The target was a dinitrogenase iron-molybdenum cofactor protein, or possibly one domain of it. The binding site lay mainly across its helices and the adjoining loops, a surface mixing hydrophobic side chains, charged groups and accessible backbone. All structures and binding effects described here were computed, and none was measured.

Target sequence: MVRIAFASEESRGLDSRVSSHFGRCRYYIFVDVEDGEVKKVEVKENPYFDSHIPGAVPQFIAGEGADVIIAGSMGPRAVDWFMRLGVKPVVGVTGRIRDILNDYLSGRLEVTEPRGYRRRPEGFWY

Starting minibinder, 66 residues: PAYRNTVTIEYRRRGRPERHTIPLARSMDDEARRRRFVRRLVAAFLDVNGLPADDLRRVTVRSNAQ

At the start, the binder's second strand met target Q59, the following loop ran along target G63 and E64, and its helix reached from target D67 across to W81, R84 and L85. A script chose the edits, applying each set to the current lead.

## Design 1: V48I

Binder V48, on the helix, rested against target W81 and R84. With V48I, predicted binding was essentially unchanged, and the starting design remained the current lead. Isoleucine touched the same residues, so its extra carbon apparently added little.

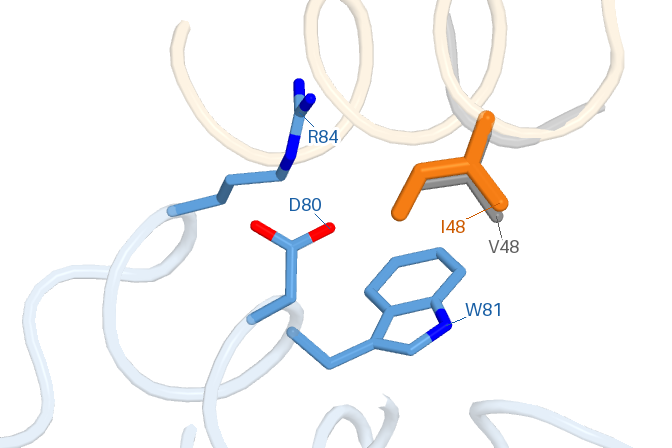
V48I beside target D80, W81 and R84, with the old side chain in gray, the new one in orange and target residues in blue. The close-ups each come from a single predicted structure, whose polar contacts are dashed; a bond that most other predictions lack is treated as absent in the text.

## Design 2: S27R

Binder S27, in the loop, hydrogen-bonded to the backbone of target E64. S27R was predicted to improve binding and was carried forward. The arginine hydrogen-bonded to the backbone of target M1 and G65, lay against R3 and G65, and formed a salt bridge with D67. Its reach and positive charge probably outweighed the loss of both the serine's bond and binder R33's bond to target G65.

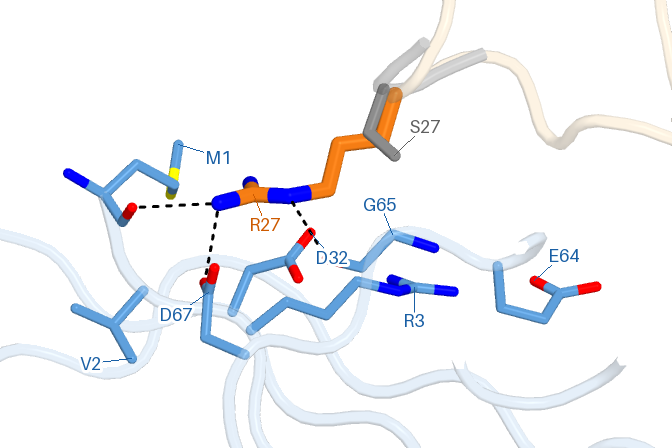
S27R with target M1, R3, E64, G65 and D67.

## Design 3: R27M, R40N, D47H

These edits replaced the new loop arginine and two helix residues: R40, which lay against target L85 and G86, and D47, which paired with target R84 and R119. Computed binding went down sharply. The binder could not be placed reliably, though removing charged partners at both ends of the site is a plausible cause.

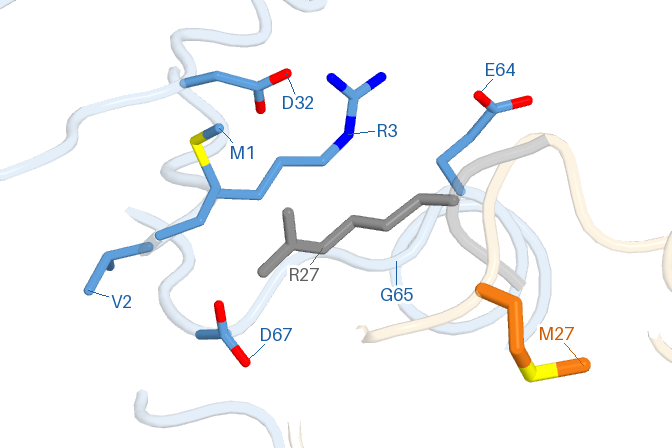
R27M with target M1, R3, G65 and D67.

## Design 4: M28G, L41M, V48D

Binder M28 touched target G63 and G65 from the loop, while on the helix L41 met target Q59 and L85, and V48 met target W81 and R84. Predicted binding was far weaker, and no dependable complex emerged. Stripping away the methionine side chain or putting a charge against the tryptophan could each have contributed.

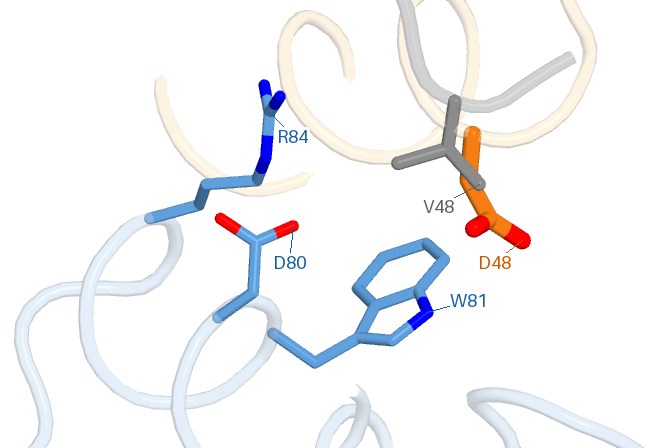
V48D, overlaid on the earlier design's pose, near target D80, W81 and R84.

## Design 5: Y3A, P23R, A25W

Binder Y3 had no lasting contact, P23 grazed target G63, and A25 made a backbone-to-backbone hydrogen bond with G63 while touching target E64. The combination was expected to hurt binding badly. The binder's position was uncertain, but tryptophan may have been too bulky where the backbones came so close.

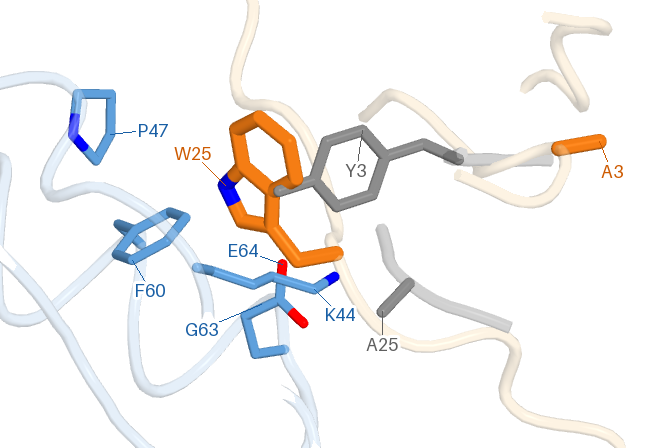
A25W and Y3A, overlaid on the earlier design's pose, near target K44, F60, G63 and E64.

## Design 6: T21S, A25G, V48I

Binder T21, on the second strand, made no regular contact, A25 sat against target G63 and E64, and V48 against target W81 and R84. Computed binding went up, and all three edits entered the current lead.

G25 kept the backbone bond to target G63 but no longer touched E64, while contacts at the other two positions were unchanged. Since V48I alone had been neutral earlier, glycine may have helped by letting the loop settle, but the contacts do not explain the gain.

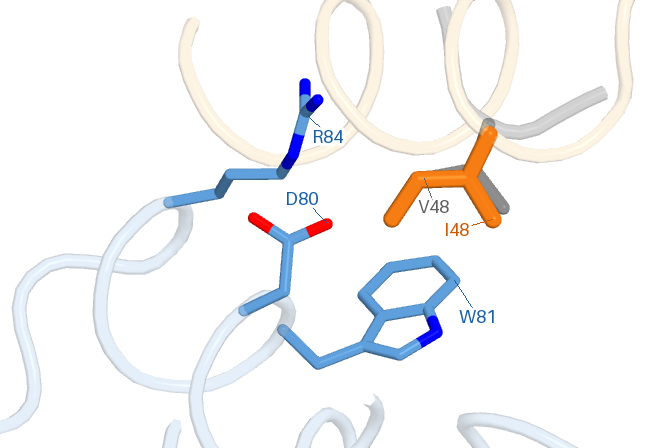
V48I with target D80, W81 and R84.

## Design 7: F45L

Binder F45, on the helix, only brushed target W81. F45L left computed binding about level and was not kept. Leucine sat more fully against the tryptophan, suggesting that either hydrophobic side chain could serve here.

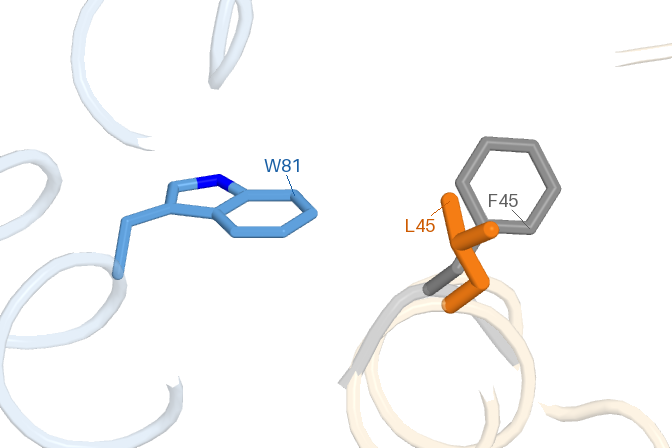
F45L beside target W81.

## Design 8: G25P, E31S, R33D

Binder G25 held the backbone bond to target G63. On the helix, E31 had no consistent partner and R33 formed a salt bridge with target D67. These edits were predicted to impair binding severely, leaving no trustworthy arrangement to inspect. Proline restricts the backbone and lacks an amide hydrogen, so it may have disrupted the loop's bond, and the aspartate may have repelled target D67.

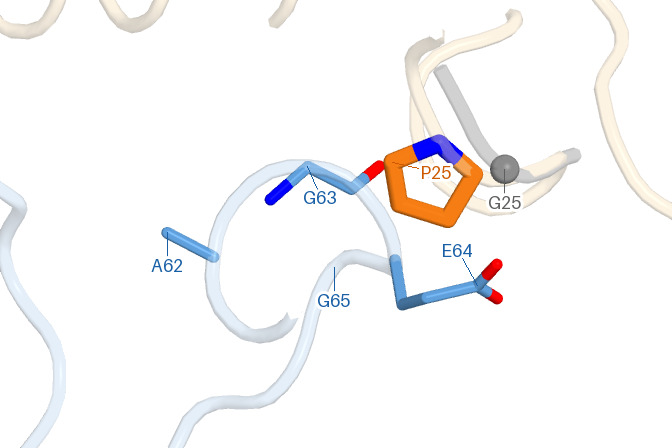
G25P, overlaid on the earlier design's pose, beside target A62, G63, E64 and G65.

## Design 9: R13H

Binder R13, on the first strand, had no stable contact with the target. Predicted binding stayed about the same with R13H, so the current lead stood. The histidine reached target F124, near the chain's end, to no apparent benefit.

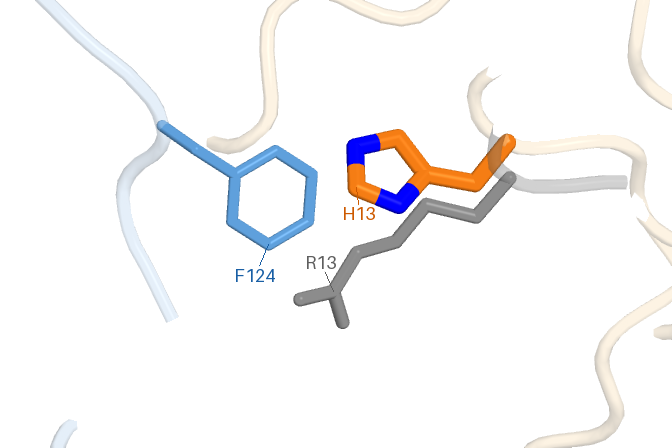
R13H beside target F124.

## Design 10: H20Q, I22K, P23Q

On the binder's second strand, H20 hydrogen-bonded to target Q59, I22 leaned on that same residue, and P23 skimmed target G63. Predicted binding was weaker. K22 still lay against target Q59, but neither new glutamine held a contact, making the lost histidine bond a reasonable suspect.

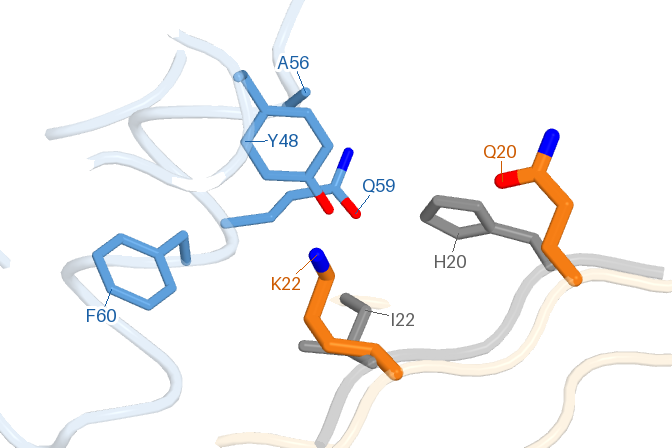
I22K and H20Q with target Y48, A56, Q59 and F60.

## Design 11: R13H, N49L, S63E

None of binder R13, N49 on the helix or S63 on the third strand touched the target consistently. Together, the edits were expected to help binding, and this design became the current lead.

L49 nestled against target P54 and W81, H13 grazed target P54, and E63 found no steady partner. Elsewhere, binder H20 gained packing against target Y48 and I53, and binder F45 against target Q59, while binder R33 lost its salt bridge. Leucine extending the helix's hydrophobic face is the likeliest explanation, since R13H alone had been neutral, but N49L was never tried by itself.

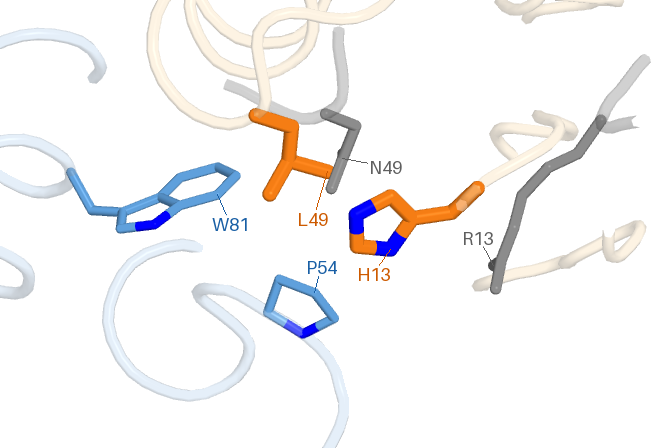
N49L and R13H with target P54 and W81.

## Design 12: Y11V, A43D, D47W

Binder Y11, on the first strand, lightly touched target I53 and P54. On the helix, A43 brushed target R84 and D47 formed a salt bridge with it. Computed binding fell steeply. W47 lay against target D80 and R84 without the charge pairing, V11 and D43 held no contacts, and binder H20 lost target Y48, I53 and Q59. The added bulk apparently could not make up for those losses.

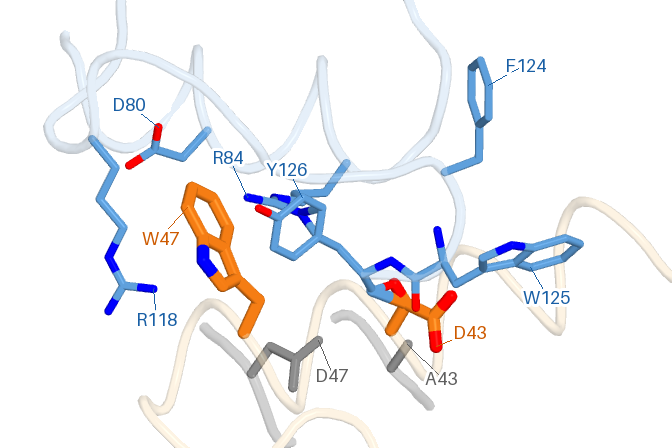
D47W and A43D with target D80, R84, R118 and F124 to Y126.

## Design 13: A43Q, F45I, I48P

Along the binder's helix, A43 skimmed target R84, F45 met target Q59 and W81, and I48 covered target D80, W81 and R84. Predicted binding was much weaker. I45 retained only target W81 and P48 only target R84, Q43 stayed marginal, and binder H20 again lost its partners. Proline probably distorted the helix, though its effect was not isolated.

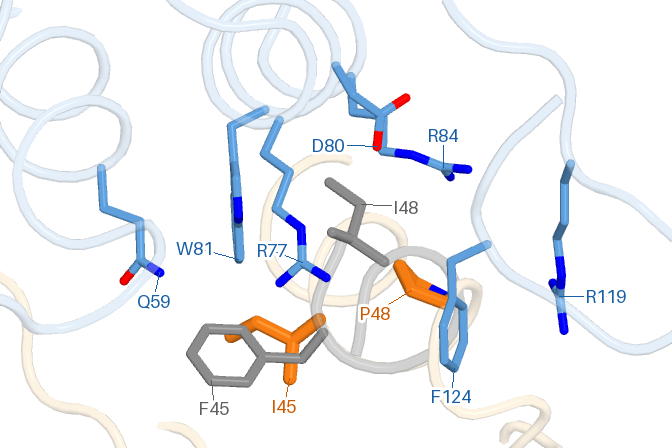
I48P and F45I with target Q59, D80, W81 and R84.

## Design 14: Y11F, M28T, A44V

Binder Y11 grazed target I53 and P54, M28 rested on target G63, and A44 sat against target W81 and R84. The set was predicted to impair binding greatly.

V44 kept the alanine's partners and T28 hydrogen-bonded to the backbone of target G63 and G65, but the binder shifted. Its F11, H13 and E18 now met target Y126, while H20 left target Y48 and I53, and Y3 lost a hydrogen bond to target E64. The branched valine may have nudged the helix out of place.

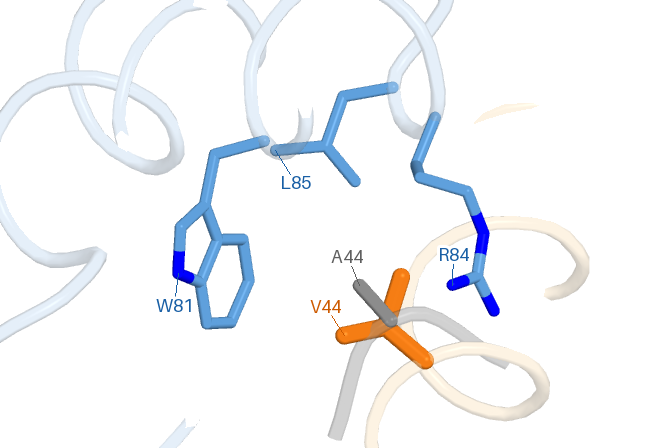
A44V with target W81, R84 and L85.

## Design 15: F37A

Binder F37, on the helix, lay over target A62 and G63. This single edit sent computed binding far down, and the complex could no longer be modelled with confidence. Such small target residues let a ring lie close to the backbone, and alanine presumably left that space empty.

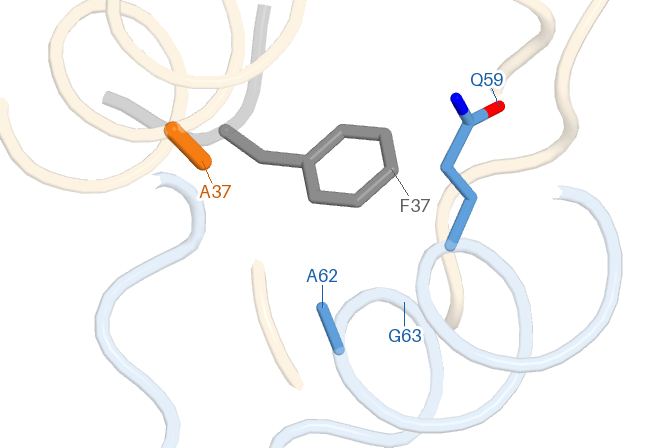
F37A with target Q59, A62 and G63.

## Design 16: R27T, A44F, F45L

Binder R27 engaged target M1, R3, G65 and D67, A44 touched target W81 and R84, and F45 touched target Q59 and W81. The edits were expected to hurt binding.

F44 spread across target G55, Q59, W81, R84 and L85, but T27 and L45 made only glancing contacts. The binder moved, its R33 regaining target G65 and D67 as its H20 and M28 lost packing. The larger ring's contacts seemingly did not offset that displacement and the missing arginine.

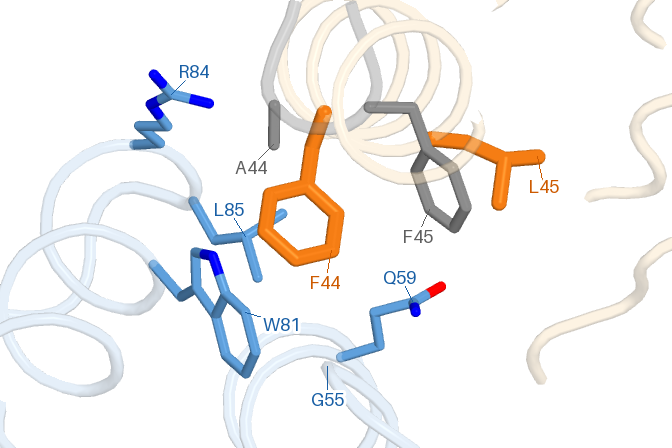
A44F and F45L with target G55, Q59, W81, R84 and L85.

## Design 17: L24T

Binder L24, in the loop, pressed against target G63. Predicted binding was far weaker with L24T alone. Threonine scarcely reached the glycine, suggesting that the longer, nonpolar leucine was needed to cover it and perhaps to support the loop's shape.

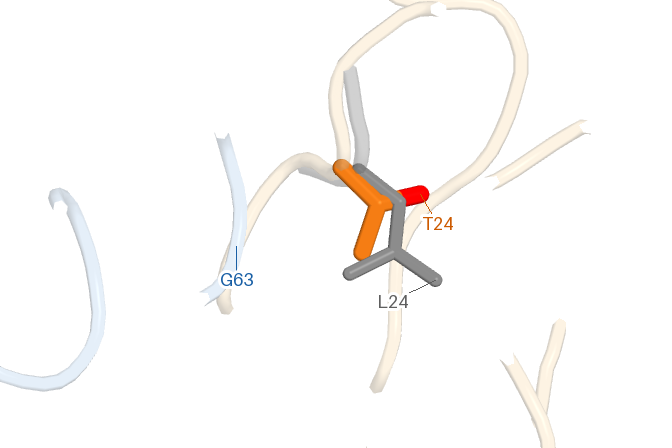
L24T beside target G63.

## Design 18: H13M, R27F, I48D

Binder H13 brushed target P54, R27 held its network around target G65 and D67, and I48 covered target D80, W81 and R84. Computed binding dropped a long way.

M13 had no lasting contact, and F27 lay against target R3 and D32 without the arginine's polar bonds. D48 formed a salt bridge with target R77 and a hydrogen bond with W81, but binder H20 and F45 lost packing. Binder R26 paired with target D32 while approaching the like charges of target R3 and K40. The new polar contacts were apparently poor substitutes for those lost.

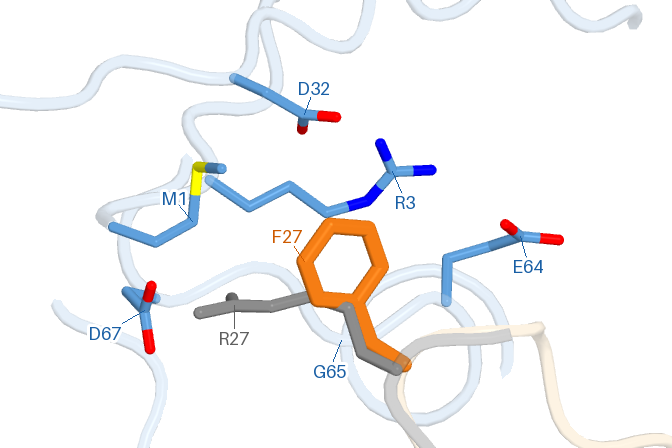
R27F with target M1, R3, D32, G65 and D67.

## Design 19: R40S, A44Y, L49D

On the binder's helix, R40 met target L85 and G86, A44 met target W81 and R84, and L49 met target P54 and W81. These edits were predicted to impair binding heavily, and no reliable placement was found. Crowding by tyrosine, a charge on a hydrophobic patch and lost arginine packing are all possible causes.

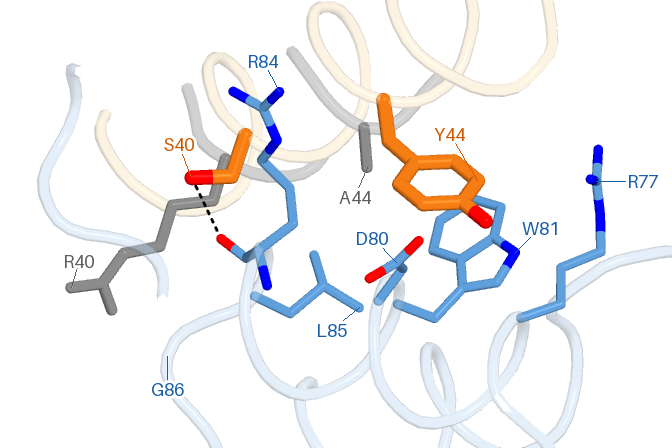
A44Y and R40S, overlaid on the earlier design's pose, near target W81, R84, L85 and G86.

## The overall best

Design 11 finished as the current lead, with predicted binding far stronger than at the start and a confidently modelled interface. It carried S27R from design 2, then T21S, A25G and V48I from design 6, and its own R13H, N49L and S63E.

Final sequence: PAYRNTVTIEYRHRGRPERHSIPLGRRMDDEARRRRFVRRLVAAFLDILGLPADDLRRVTVRENAQ

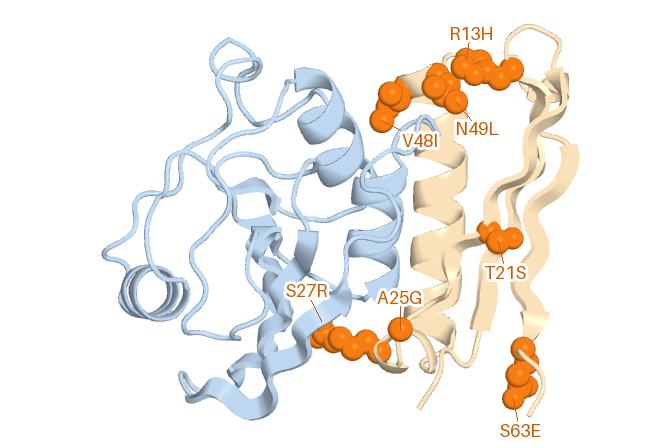
The final complex, with the target in pale blue, the binder in pale orange and side chains that differ from the start as orange spheres.

## What this target wants

The predictions favored close hydrophobic cover around target A62 and G63, supplied by binder F37 and L24, where single edits to smaller residues were each very costly. Beside them, a small residue at binder position 25 accommodated the backbone bond to target G63, and arginine at 27 reached target D67 and nearby backbone.

Around target W81, the predictions favored a nonpolar helix face: alanine at 44, phenylalanine or leucine at 45, valine or isoleucine at 48, and leucine at 49. Binder R40 and L41 covered target L85, D47 paired with target R84, and H20 linked the second strand to target Y48, I53 and Q59. Most of these preferences are less certain because they came from combined edits.

With the same caution, the predictions argued against proline at binder positions 25 or 48, larger residues at 25 or 44, aspartate at 48 or 49, and removing the charges at 27 or 47. New contacts did not by themselves mean stronger predicted binding, particularly when the binder gave up its existing fit to make them.